# Editing a nanobody against UPF0235 protein H7K38_20030

The target is the bacterial UPF0235 protein H7K38_20030.

Target sequence: MADIVVVTVKPGSRKGPLVETGPDGELTIYVREPAVDGKANAAVTRLLADHLGLPKSRVALVSGATSRQKRFRVT

Starting nanobody, numbered sequentially along the chain: QLQLVESGGGLVQAGGSMRLSCAASGSVDSYVPGWHRQAPGKQRELVAAIIAAYPKYDDSVKGRFTISRDNTKNTVYLQMNSLKVEDTAVYYCARGPYGGSWKDGYWGQGTQVTVSS

In silico complex, binder last:
Amino acid sequence: MADIVVVTVKPGSRKGPLVETGPDGELTIYVREPAVDGKANAAVTRLLADHLGLPKSRVALVSGATSRQKRFRVT
Amino acid sequence: QLQLVESGGGLVQAGGSMRLSCAASGSVDSYVPGWHRQAPGKQRELVAAIIAAYPKYDDSVKGRFTISRDNTKNTVYLQMNSLKVEDTAVYYCARGPYGGSWKDGYWGQGTQVTVSS
């Protein structure tokens, strides 16, 4: 069984590394890495896994590789 | 078309316990189940969600509330222990894109939980 988690990503941000949770559970993930060559995506995956309390192997990017809004599968 | 039906609310004394249930009819797909609540005069807030087998809780309910799911029945539960007056709210079952906008998900009609001192 796999559930989908959605995040908004702010790459190249001096606020990063930071996971910000809104009042309705909205996730915004700030990373210092730029949106190039998958560097931001790798950082976001790590931060999301840490936020969820999961090993990285349980969290995989499934869509939005070039988008601010990214979808991850959690197993 | 997904429909969600909550049950289990009501009146309980402070320090007491209550269990909420949420049965889903229709396809539940990849949406994450969660419980939200809205107290009078406040914004609706996410209380608990369960992502695959991994529960997440708002800090105000950690250690007192337990979310669980039974995928064979498409049912999600919220066990609420050590209830406080400030837990008084309408509780909504929802299934949505965890981390995104829950307004894009599916919602039950809500069930009132009233905790008396």

All structures here are predictions, and the binding outcomes are computed from their interfaces rather than measured.

## Variant 1

What does K56Y do in the binder's CDR2?

Result: Computed binding falls far below that of the template, the best design so far, which here is the starting nanobody. Lys56 hydrogen-bonds to the backbone of target His51 and rests against target Leu52. With tyrosine, no reliable complex is predicted, perhaps because a rigid ring cannot reproduce lysine's flexible reach.

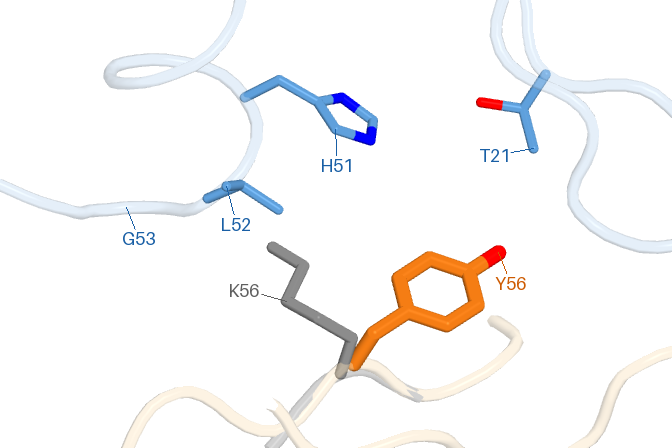
K56Y overlaid on the template's pose near target His51 and Leu52, with the old side chain gray, the new one orange and target residues blue. In every panel, a dashed line is a polar contact in that particular model; the discussion ignores those that don't recur across predictions.

## Variant 2

How does W102Y, a smaller aromatic in CDR3, fare?

Result: It ranks lower than the template. Trp102 only grazes target Asp24, and tyrosine makes no lasting contact. The binder's framework gains contacts with target Pro23 and Asp24, but binder Ile51 and Ala52 lose their packing against target Val5 and Val74, respectively, which may outweigh the gain.

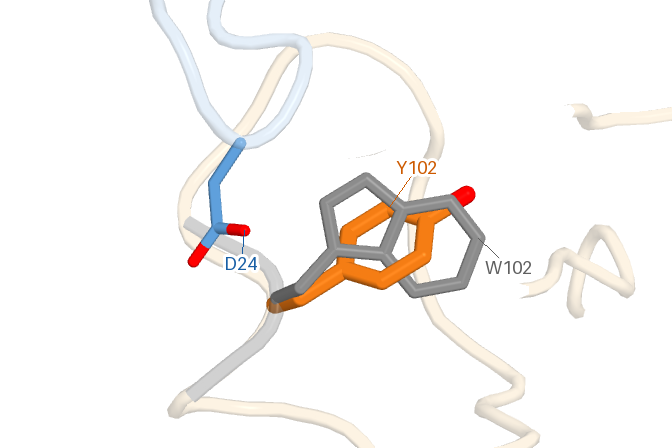
W102Y beside target Asp24.

## Variant 3

What happens when Y54K puts a positive charge in CDR2?

Result: The variant is expected to be a much weaker binder. Binder Tyr54 lies against target Leu54 and Val74 and hydrogen-bonds to target Arg58. The lysine variant has no dependable placement, plausibly because its charge suits neither the hydrophobic pair nor the arginine.

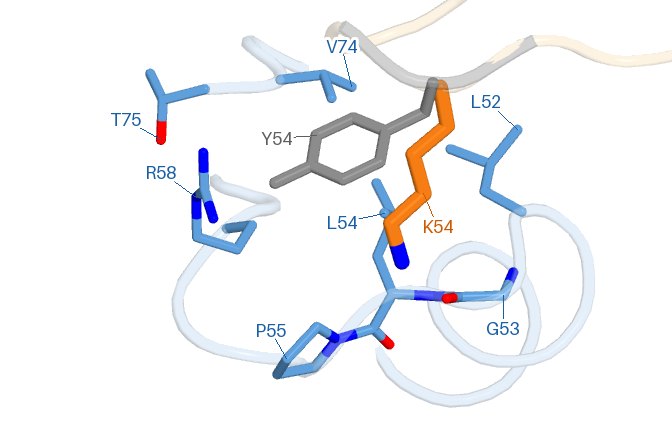
K54 from the Y54K edit overlaid near target Leu54, Arg58 and Val74.

## Variant 4

Does removing a CDR3 proline with P97A matter?

Result: Computed binding goes down. Pro97 brushes target Val6, while alanine lightly touches target Ile4 and Val6. The framework gains contacts along target Pro23 to Gly25, but binder Ser30 and Ile51 lose packing against target Ile4 and Val5, suggesting a poorer fit along that strand.

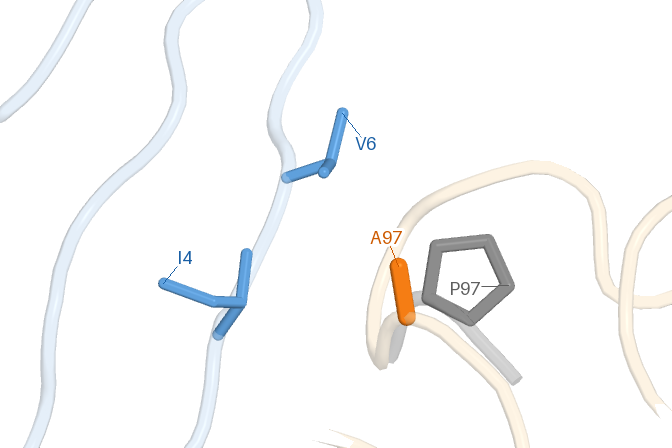
P97A beside target Ile4 and Val6.

## Variant 5

What is the effect of Y98T in CDR3?

Result: The edit is predicted to be strongly deleterious. Tyr98 nestles against target Val5 and Leu27, and its backbone pairs with that of target Val6. Threonine yields no convincing complex, and is probably too short to cover these hydrophobic side chains.

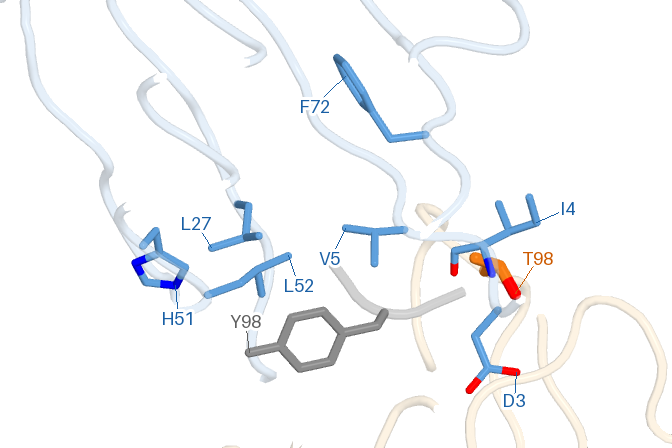
Y98T overlaid near target Val5, Leu27 and Leu52.

## Variant 6

How does P55A in CDR2 compare with the template?

Result: It scores below the template. Neither residue touches the target consistently, yet binder Ile51 loses contact with target Val5. The proline may act indirectly by holding the loop in shape.

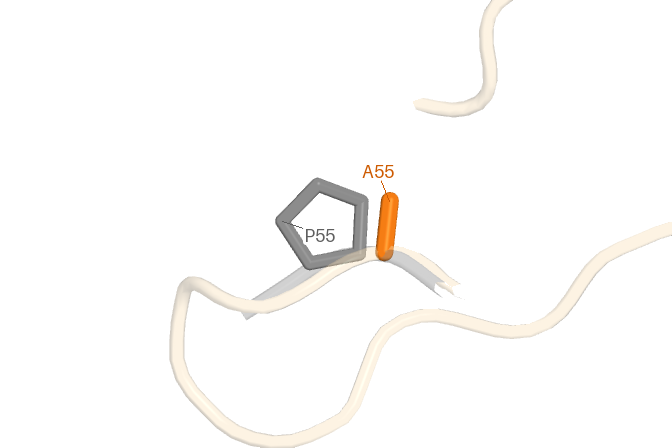
P55A, with no target residue close enough to draw.

## Variant 7

What comes of lengthening a CDR2 side chain with A52M?

Result: Computed binding goes down sharply. Ala52 sits against target Val74 and Thr75, with its backbone hydrogen-bonded to target Asp3. Methionine leaves the binding mode uncertain, which suggests there is little spare room here.

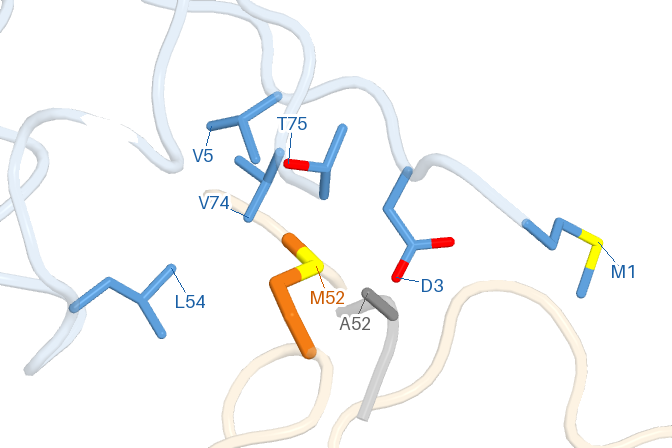
A52M among target Asp3, Val74 and Thr75.

## Variant 8

What if Y54G removes a CDR2 side chain altogether?

Result: This variant ranks far lower. No trustworthy arrangement replaces the one in which Tyr54 meets target Leu54, Arg58 and Val74. Beyond removing those contacts, glycine frees the backbone and may make the loop too mobile.

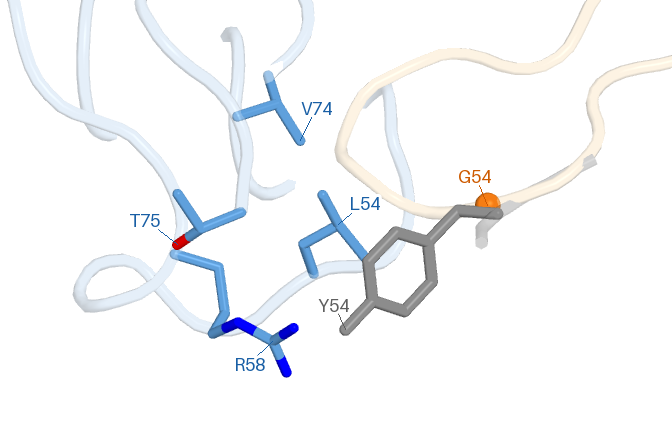
Y54G overlaid near target Leu54, Arg58 and Val74.

## Variant 9

How does CDR2 respond to I51K?

Result: A much weaker binder is expected. Ile51 packs against target Val5 and Val74, whereas lysine only skims target Asp3 and the nanobody docks differently. The cost of burying a charge against valines is a likely cause.

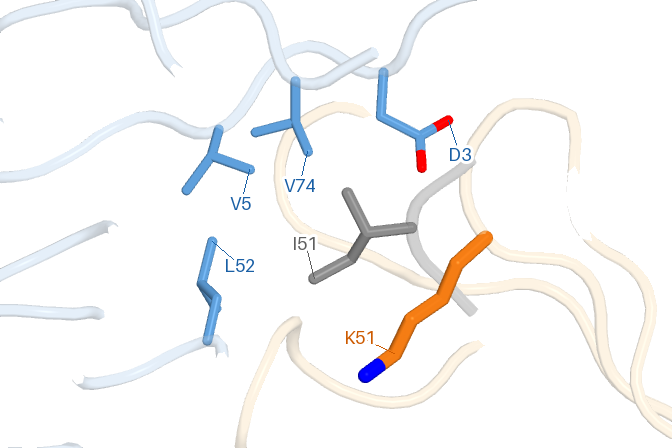
I51K with target Asp3, Val5 and Val74.

## Variant 10

What does the uncharged, polar edit Y54Q do in CDR2?

Result: It scores far below the template. Glutamine could in principle hydrogen-bond to target Arg58 as Tyr54 does, but no credible complex emerges. Its amide may be poorly accommodated beside target Leu54 and Val74.

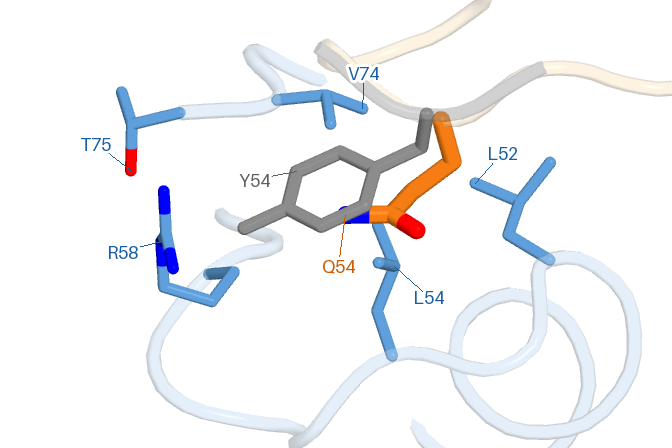
Y54Q overlaid near target Leu54, Arg58 and Val74.

## Variant 11

Where does A52V, a modest enlargement in CDR2, rank?

Result: It ranks far lower than the template. Alanine's fit against target Val74 and Thr75 gives way to an unreliable placement. Valine and methionine are both hydrophobic, so bulk seems to be their shared problem.

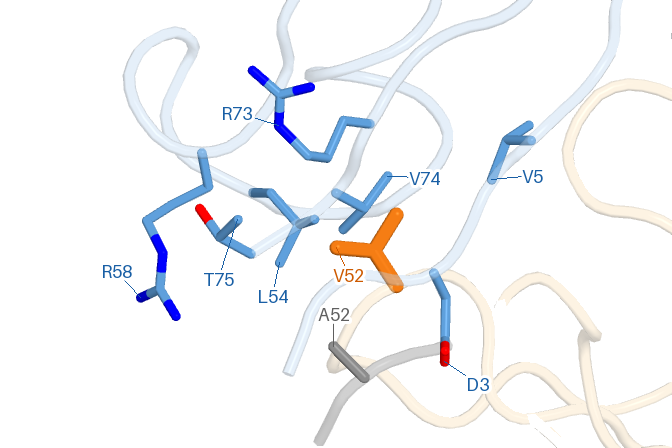
A52V overlaid near target Asp3, Val74 and Thr75.

## Variant 12

What follows from P33M in CDR1?

Result: The prediction is strongly deleterious. Pro33 has no persistent contact with the target, yet the methionine variant cannot be placed with confidence. The contacts do not explain this, though a change in loop shape could.

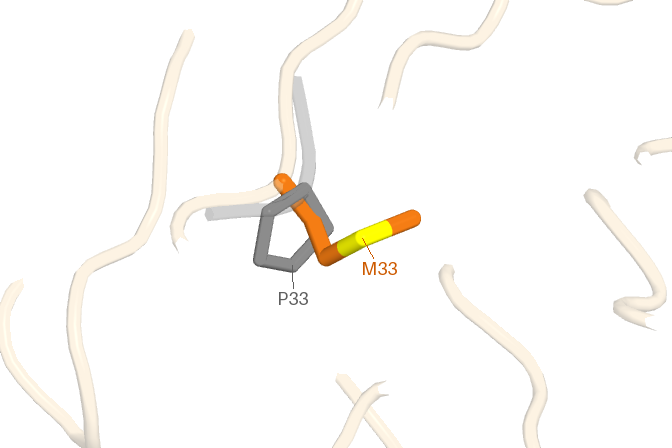
P33M overlaid on the template's pose, with no target residue close enough to draw.

## Variant 13

How does a negative charge in CDR3, from Y98D, fare?

Result: Computed binding drops steeply. The ring that covers target Val5 and Leu27 is gone, and no clear binding mode remains. Together with Y98T, this suggests that the patch favors a large, mostly nonpolar partner.

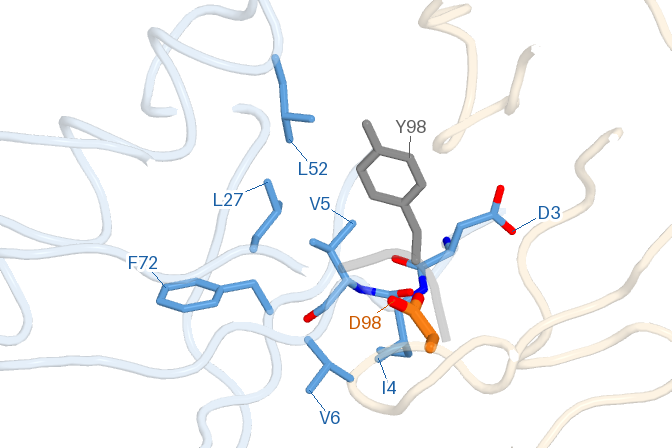
Y98D overlaid near target Val5, Val6 and Leu27.

## Variant 14

What happens with I51S, a small polar replacement in CDR2?

Result: The variant is expected to bind far more weakly. Serine lacks the hydrocarbon bulk that Ile51 sets against target Val5 and Val74, and the predicted complex is unreliable. Both edits at this position point to a need for hydrophobic packing.

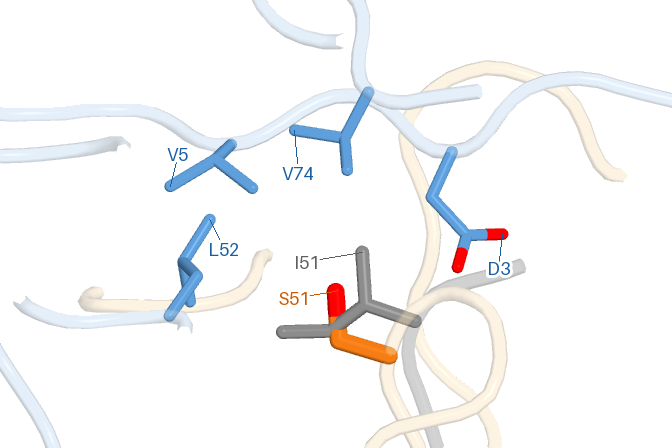
I51S with target Val5, Leu52 and Val74.

## Variant 15

What does V32K do in CDR1?

Result: It scores far below the template. Val32 leans on target Asp3, so lysine might seem a natural salt-bridge partner, but the variant finds no convincing placement. The side chain may be too long for the space.

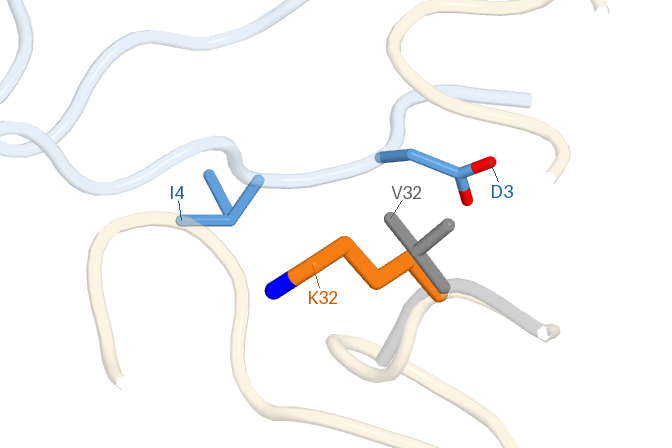
V32K overlaid near target Asp3 and Ile4.

## Variant 16

What does V32S do at the same position?

Result: Computed binding goes up, and this variant becomes the template. Ser32 hydrogen-bonds to target Asp3 where valine merely touches it, and a small hydroxyl plausibly suits that carboxylate better.

In the binder's framework, Arg44 gains a salt bridge to target Asp24, and the Leu46 backbone gains hydrogen bonds to target Pro23 and Asp24. These may help offset the loss of binder Ile51's contact with target Val5 and binder Arg69's salt bridge to target Asp3.

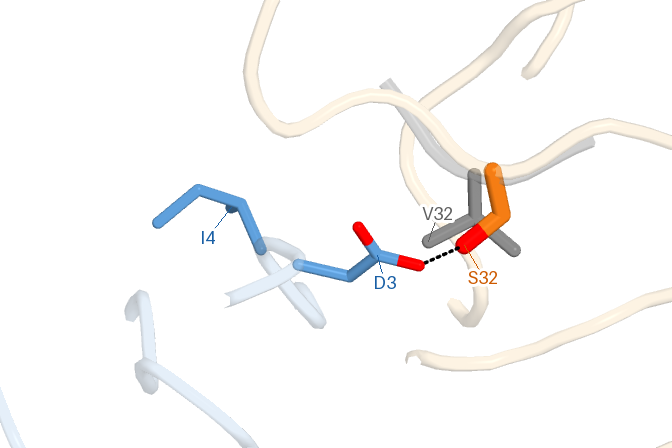
V32S beside target Asp3 and Ile4.

## Variant 17

With V32S in place, how does S30K in CDR1 fare?

Result: It ranks far lower than the new template. Ser30 lies against target Ile4, and their backbones share a hydrogen bond. Lysine gives no dependable complex, possibly because its length obstructs this close approach.

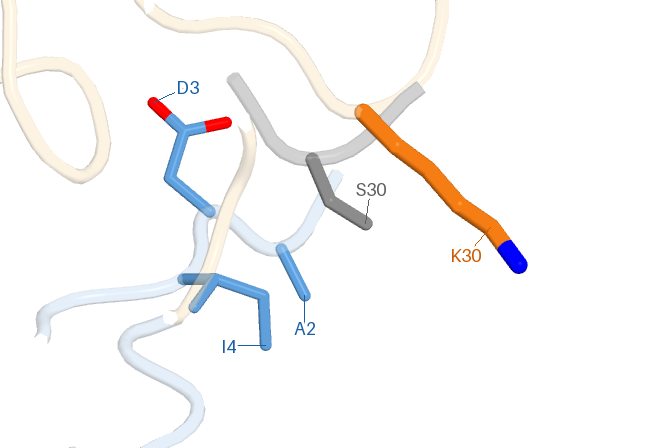
S30K overlaid near target Ala2, Asp3 and Ile4.

## Variant 18

What is the effect of adding Y54A in CDR2 to the V32S template?

Result: The edit is predicted to be beneficial and is kept. In this template, Tyr54 rests against target Leu54 and Arg58 and hydrogen-bonds to the latter, while alanine makes no stable contact. Binder Ile51 trades target Val74 for Asp3 and Val5, and binder Gln43 meets target Pro23. Binder Ser32 loses its hydrogen bond to target Asp3, and binder Ala52 parts from target Thr75.

Alanine may let the loop resettle without glycine's mobility or the polar bulk of lysine and glutamine. Those other variants lack V32S, however, so the comparison is not direct.

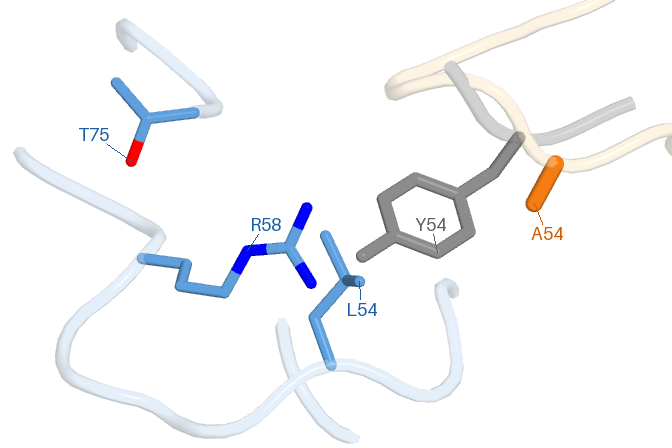
Y54A near target Leu54, Arg58 and Thr75.

## What does this target want from a binder?

The best design carries V32S and Y54A. It ranks far higher than the starting nanobody, and its interface is predicted with confidence.

Final sequence: QLQLVESGGGLVQAGGSMRLSCAASGSVDSYSPGWHRQAPGKQRELVAAIIAAAPKYDDSVKGRFTISRDNTKNTVYLQMNSLKVEDTAVYYCARGPYGGSWKDGYWGQGTQVTVSS

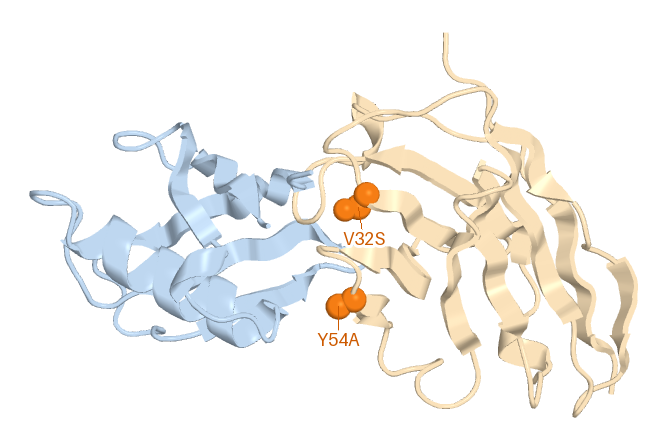
The final complex, with the target pale blue, the binder pale orange and the side chains changed by V32S and Y54A as orange spheres.

The predictions favor backbone pairing with the target's strands. In the final design, binder Ser30 pairs with target Ile4, binder Tyr98 with target Ile4 and Val6, binder Gly99 with target Leu27, and binder Gly100 with target Val6. Framework residues His36, Gln43, Arg44 and Leu46 engage target Pro23 to Gly25, although gains there also appear in lower-ranking variants.

Hydrophobic packing accompanies this pairing. The favored binder has a large aromatic at 98 against target Val5, Leu27 and Leu52, an aliphatic residue at 51 against target Val5 and Leu52, and a small alanine at 52. It also keeps Lys56, which reaches the backbone of a target helix at Leu52.

Small side chains are preferred at binder positions 30, 32 and 54: serine at the first two and, with Ser32 present, alanine at the third. The predictions disfavor lysine at any of these, glycine or glutamine at 54, polar replacements at 51 or 98, added bulk at 52, and tyrosine at 56 or 102. They also favor keeping binder Pro33, Pro55 and Pro97, even though these make little or no contact with the target.